Client: The target is bacterial ketosteroid isomerase: MDLSNKAILEKANEAVTQGDNEGFLSYCTDDTEWTFVGDRVLQGKQAVREYMATAYVEPPKFRVENLMADGEFVIAIGEISMKDENGKMIDYTYCDVWRFRDGKMAELKAFVIVK

The starting minibinder is: SDDGSSDEEREREMEAVRELIEAIKARIRELKRRGEENGGEMTPEDRKENKNAKEALIEATRLLAELMDQ

A model of the two together, with the target as the first chain:
């Protein structure tokens, strides 16, 4: 059975919160593009893989407050807690706007704001 | 028009984006406050974050406008 785009995102987030970055990436298109609004653009799985290996010192902890699907889009809004390179836990408000293509995550526009 | 579930989900979505916008604004105000405490000059790291937050504010405002037009 085919999963909804919303359910696919939930499975991908479960993988990355357990430290399984390749599990997350298996749900992404090869040409996936991640835009961290105001910061940078990552083009393709390899760029994203390299980002995850560096930026996720420990697996991020999500708290999803709103998860909404509309056509090819899934929007997730909530909070993320991540440990920085000095071991300090940093809390963020986040909004991820995902565009899916054929059941895979093709584009991300991410808003990540320190609380 | 009598699908209250869809309208309620859309209104929650817009409200969540409004809260994101307020979080961005609050962060910009905090960075300005830190700069004033540091003799009127932001650190290079805070200056970069402030620039990024201002760009995020523009994009979040654009996202809210798109949601309102649906």
């Amino acid at each position: 059975m085919d999963l909804s785009n919303k359910a696919i995102l939930e499975k991908a987030n479960e993988a990355v919160t357990q430290g399984d970055n390749e599990g997350f990436l298996s749900y992404c298109t090869d040409d996936t593009e991640w835009t961290f609004v105001g910061d940078r653009v990552l083009q393709g799985k390899q760029a994203v893989r390299e980002y995850m290996a560096t930026a996720y010192v420990e697996p991020p902890k999500f708290r999803v407050e709103n998860l909404m699907a509309d056509g090819e889009f899934v929007i997730a809004i909530g909070e993320i807690s991540m440990k920085d390179e000095n071991g300090k836990m940093i809390d963020y408000t986040y909004c991820d706007v995902w565009r899916f293509r054929d059941g895979k995550m093709a584009e991300l526009k991410a808003f990540v704001i320190v609380k | 028009s009598d699908d209250g579930s869809s309208d309620e989900e859309r209104e929650r979505e817009m409200e969540a984006v409004r809260e994101l916008i307020e979080a961005i604004k609050a962060r910009i105000r905090e960075l300005k406050r830190r700069g004033e405490e540091n003799g009127g000059e932001m650190t290079p790291e805070d200056r970069k974050e402030n620039k990024n937050a201002k760009e995020a504010l523009i994009e979040a405002t654009r996202l809210l406008a798109e949601l309102m037009d649906q």

Consultant: All structures and binding effects here are computed predictions, with no experimental measurement behind them.

Client: The first step is E to I at position 49, in the binder's second helix. What happens?

Consultant: It ranks worse than the start. E49 only grazes the target's V114, and with isoleucine the binder has no reliable modelled placement, so the contacts leave the loss unexplained.

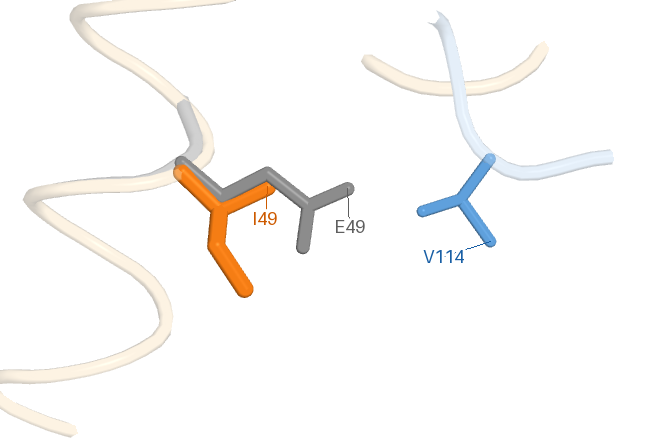
E to I at position 49, overlaid on the earlier pose near target V114, with the old side chain gray, the new one orange and target residues blue. Throughout, dashed lines are the polar contacts of just the one model drawn; the text counts only contacts that most of the models share.

Client: What about A to V at position 16, in the first helix?

Consultant: This is a poorer predicted binder. A16 rests against the target's N66 and I77, and the valine variant cannot be placed with confidence. A branched side chain may crowd this spot.

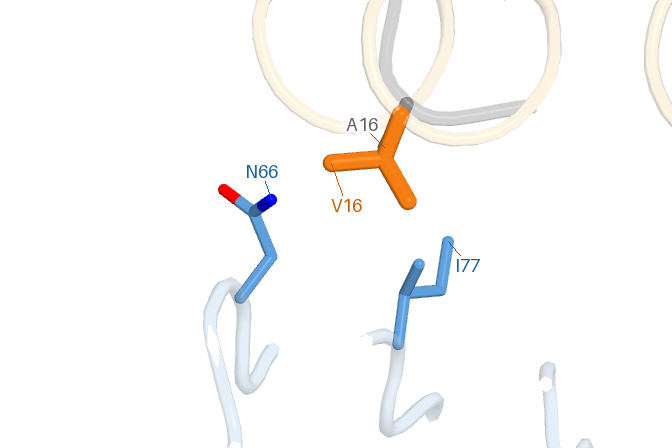
A to V at position 16, overlaid on the earlier pose beside target N66 and I77.

Client: And N to R at position 52, in the second helix?

Consultant: It ranks better and becomes the best design so far. N52 lies against the target's G38 and hydrogen-bonds to its backbone. Arginine gives up that bond but touches both G38 and D39. Its length and positive charge plausibly suit the acidic D39, though no salt bridge is seen.

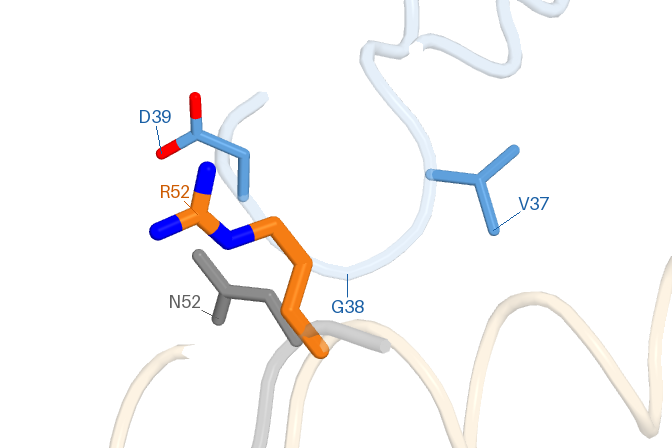
N to R at position 52, with target V37, G38 and D39.

Client: Keeping R52, what does E to F at position 49 do?

Consultant: Predicted binding is far weaker. Glutamate's faint contact with the target's V114 gives way to an uncertain placement of the binder. Both hydrophobic replacements fare badly, perhaps because this position prefers a polar side chain.

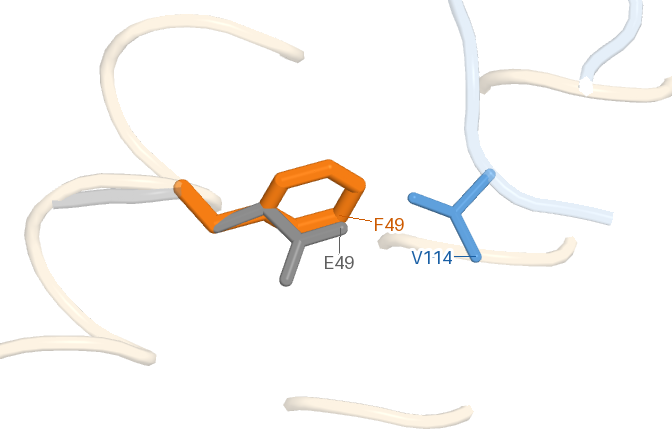
E to F at position 49, overlaid on the earlier pose near target V114.

Client: How does R to Y at position 12, in the first helix, fare?

Consultant: It ranks worse. Arginine brushes the target's N66, whereas tyrosine brushes M68. The binder's E9 also loses a salt bridge to the target's K6, which may account for the decline.

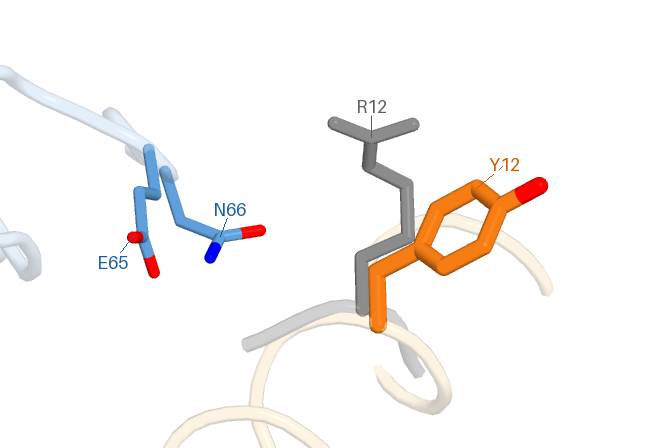
R to Y at position 12, with target E65 and N66.

Client: And A to V at position 23, along the same helix?

Consultant: That is expected to hurt a great deal. A23 just reaches the target's T93 and I113, and valine leaves no dependable model of the complex. There may be too little room, and valine also favors helices less than alanine does.

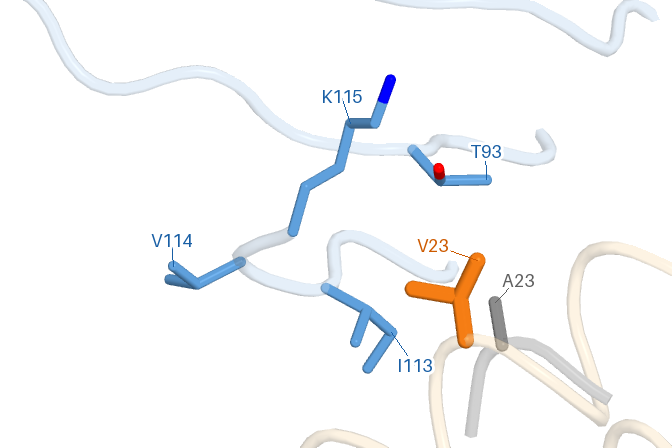
A to V at position 23, with target T93, I113, V114 and K115.

Client: The next step is E to L at position 59, in the second helix.

Consultant: It ranks far worse. E59 lies against the target's V37 and F111 while forming a salt bridge with K109. Leucine offers hydrocarbon but no charge to pair with lysine, and the variant's position on the target is unclear.

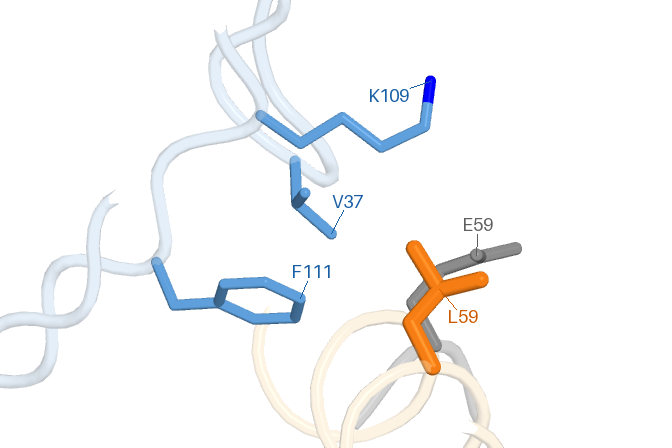
E to L at position 59, with target V37, K109 and F111.

Client: What about A to T at position 16?

Consultant: The result is a much poorer predicted binder. In the best design so far, A16 contacts the target's I77. Threonine adds M68, but the bridge from binder E9 to target K6 disappears. Like valine, threonine branches next to the backbone, which may disturb a close fit.

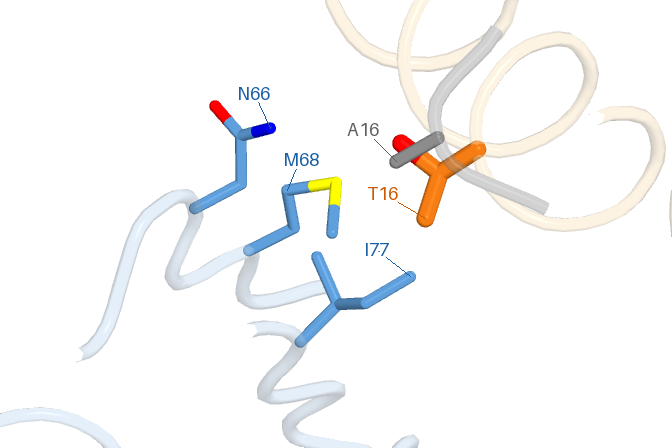
A to T at position 16, with target N66, M68 and I77.

Client: And E to A at position 59?

Consultant: It is predicted to bind far more weakly. No trustworthy arrangement replaces glutamate's contacts with the target's V37, F111 and K109. Since small and large nonpolar replacements both suffer, the charge probably matters.

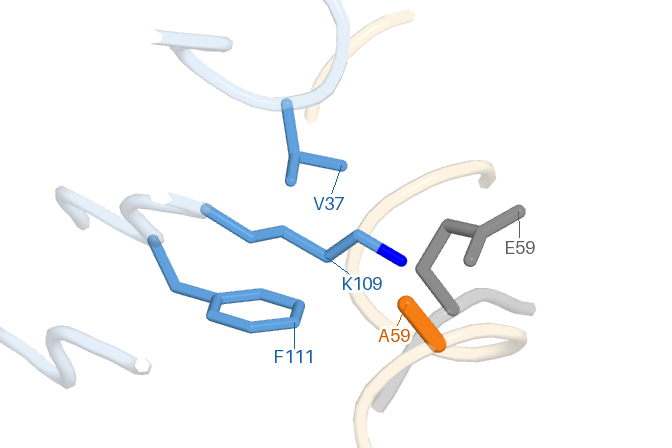
E to A at position 59, with target V37, K109 and F111.

Client: What does I to V at position 24, in the first helix, do?

Consultant: It ranks worse. Both side chains meet the target's I113, but valine is one carbon smaller and presumably covers that hydrophobic surface less fully.

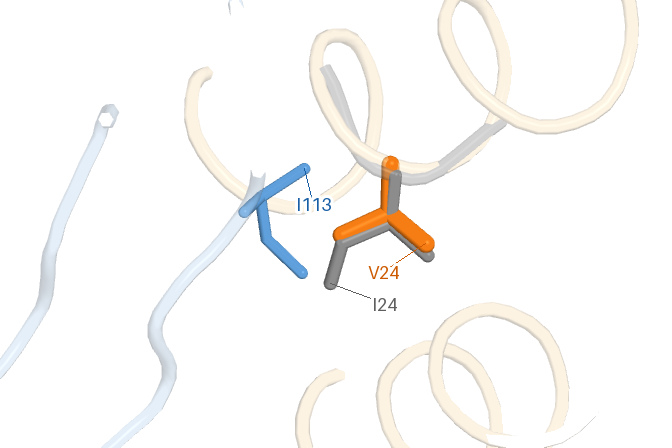
I to V at position 24, with target I113.

Client: How about E to I at position 13, also in the first helix?

Consultant: This is predicted to bind far more tightly, so I13 joins R52 in the best design so far. Glutamate contacts the target's M68 and I75. Isoleucine keeps both and adds N66, L67 and I77. This largely hydrophobic patch of strands likely suits a nonpolar side chain better than a charge that must shed water. An unfavorable approach between binder E19 and target E65 also disappears.

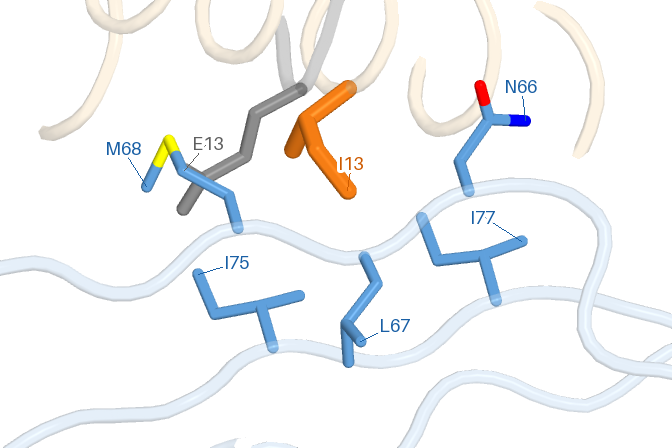
E to I at position 13, with target N66, L67, M68, I75 and I77.

Client: From there, what about R to T at position 10, a helical turn earlier?

Consultant: It is expected to hurt. R10 leans on the target's M68 and forms a salt bridge with D70. Short, neutral threonine loses the bridge and hardly reaches M68.

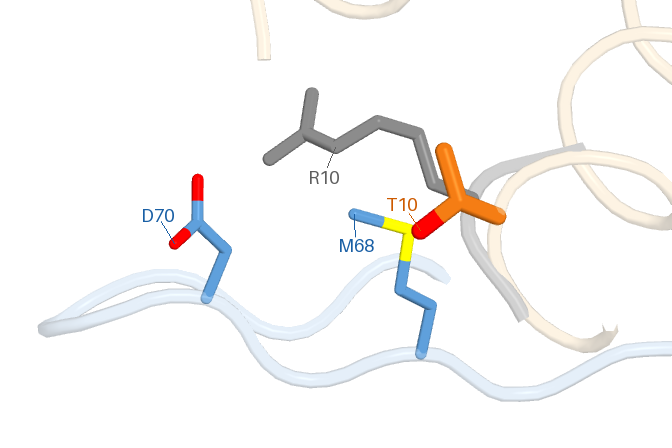
R to T at position 10, with target M68 and D70.

Client: And D to F at position 2, in the binder's opening loop?

Consultant: It ranks about the same. Neither side chain makes lasting contact with the target, and D2 stays.

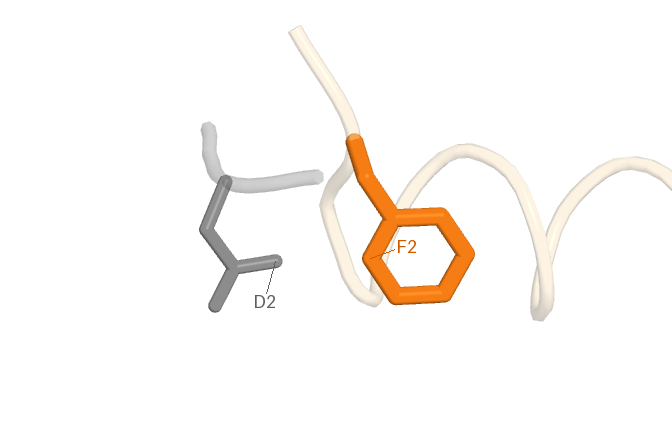
D to F at position 2, with the old binder overlaid on the new pose and no target residue close enough to draw.

Client: What happens with I to A at position 13?

Consultant: Predicted binding weakens. Isoleucine spans the target's N66, L67, M68, I75 and I77, while alanine retains only M68. Being nonpolar is apparently insufficient without the bulk to fill the patch.

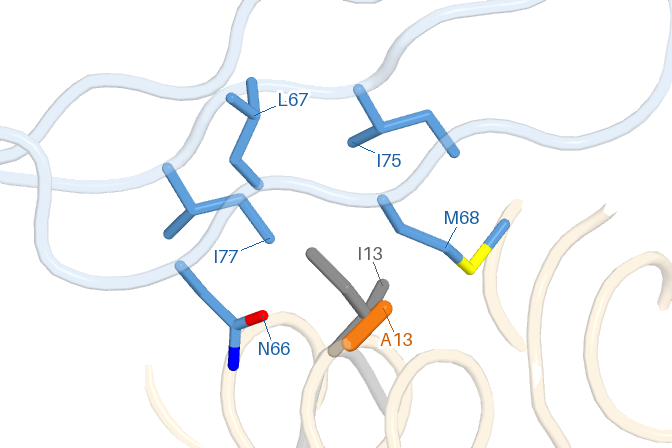
I to A at position 13, with target N66, L67, M68, I75 and I77.

Client: And R to L at position 12?

Consultant: The ranking is essentially unchanged, and R12 stays. Either residue only skims the target's N66. Arginine's charge therefore seems dispensable, and the earlier loss with tyrosine may reflect its bulky ring.

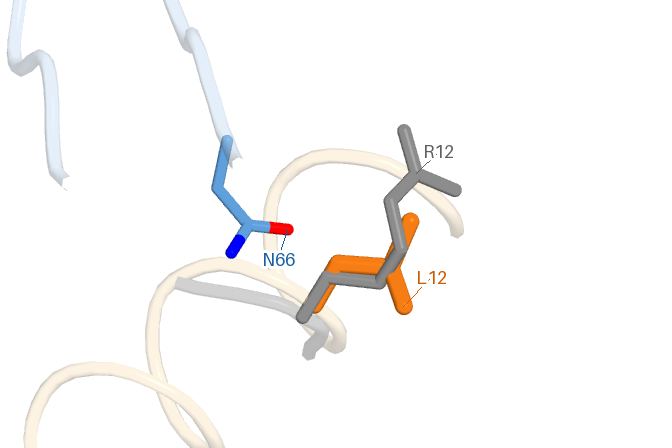
R to L at position 12, with target N66.

Client: The next step is E to W at position 9, in the first helix.

Consultant: It ranks far worse. E9 forms a salt bridge with the target's K6 and rests on M68, and tryptophan trades both for contact with D70. Binder R10 also loses target M68, and binder I13 loses target N66, suggesting that the large ring unsettles its neighbors.

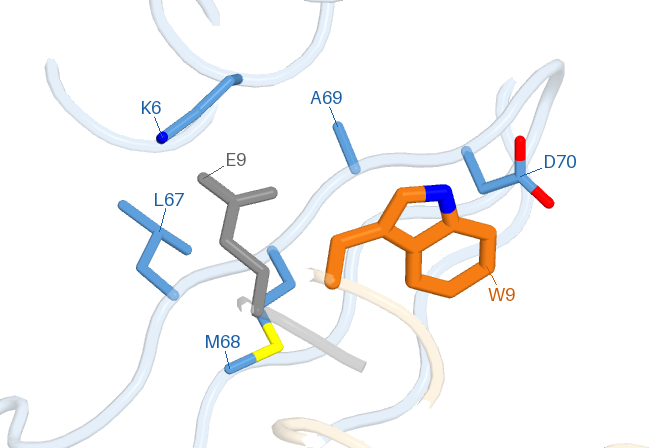
E to W at position 9, with target K6, M68 and D70.

Client: What about A to L at position 56, in the second helix?

Consultant: This is a better predicted binder, and L56 is carried forward. Alanine scarcely reaches the target's V37 and F111, whereas leucine settles against both, probably filling a hydrophobic gap.

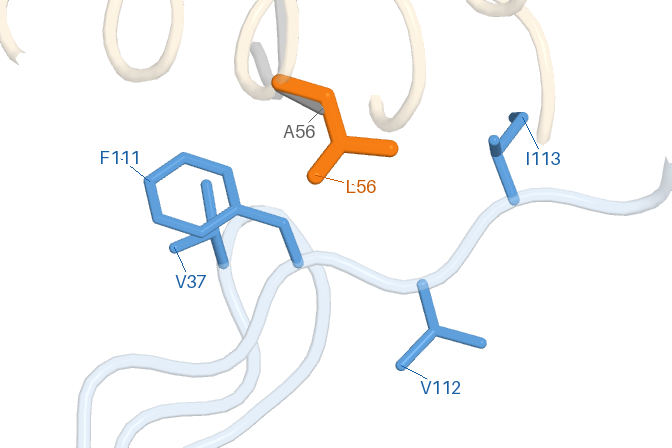
A to L at position 56, with target V37, F111, V112 and I113.

Client: And I to W at position 13?

Consultant: It is predicted to bind much more weakly. Tryptophan keeps the target's M68, I75 and I77 and reaches C95, but loses N66 and L67. The binder's S5, R10 and L63 lose their respective contacts with target A69, M68 and V97. Binder L56 gains target I113, but binder E19 again approaches the like-charged target E65. The oversized ring seems to shift the whole interface.

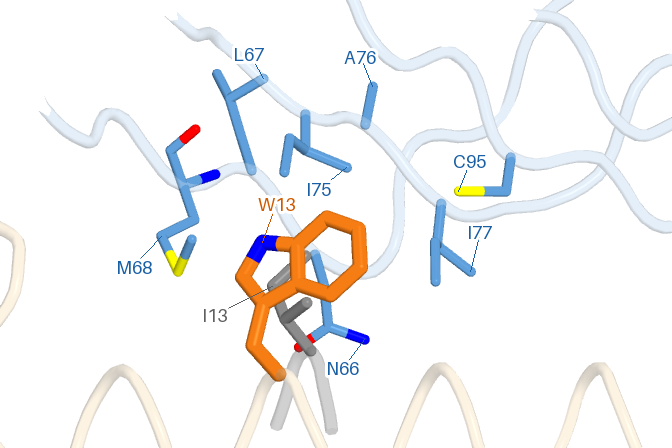
I to W at position 13, with target N66, L67, M68, I75, I77 and C95.

Client: Which design ranks best overall?

Consultant: The one combining E to I at position 13, N to R at position 52 and A to L at position 56. It ranks far better than the start, and its interface is modelled with confidence. Its sequence is: SDDGSSDEERERIMEAVRELIEAIKARIRELKRRGEENGGEMTPEDRKENKRAKELLIEATRLLAELMDQ

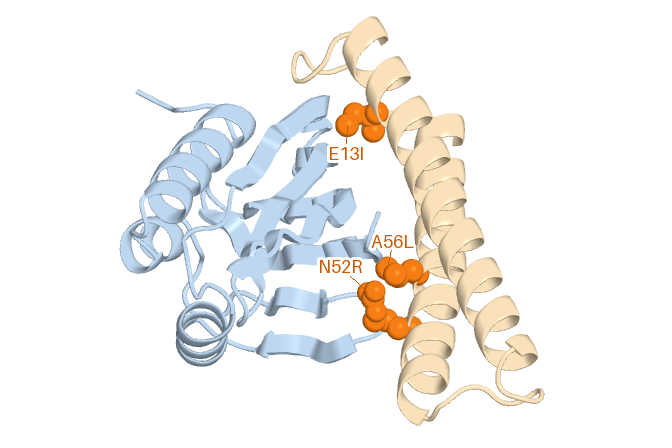
The final complex, with the target pale blue, the binder pale orange and side chains that differ from the start as orange spheres.

Client: What does this target want from a binder?

Consultant: The predictions favor medium-sized hydrophobic side chains over the target's strands: binder I13 on the patch around M68, I75 and I77, binder L56 on V37 and F111, and binder I24 on I113. The binder's L20, A60 and L63 also cover target F111, though no edit tests them.

Around that core, they favor binder E9 and E59 paired with target K6 and K109, respectively, and binder R10 against target M68. Arginine is preferred to asparagine at binder position 52, where in the final model it touches target G38 and hydrogen-bonds to the backbone of target V112.

On the binder, the predictions argue against replacing A16 or A23 with a branched residue, making position 49 hydrophobic, removing the charge at 59, shrinking 10, 13 or 24, and putting large aromatic rings at 9, 12 or 13.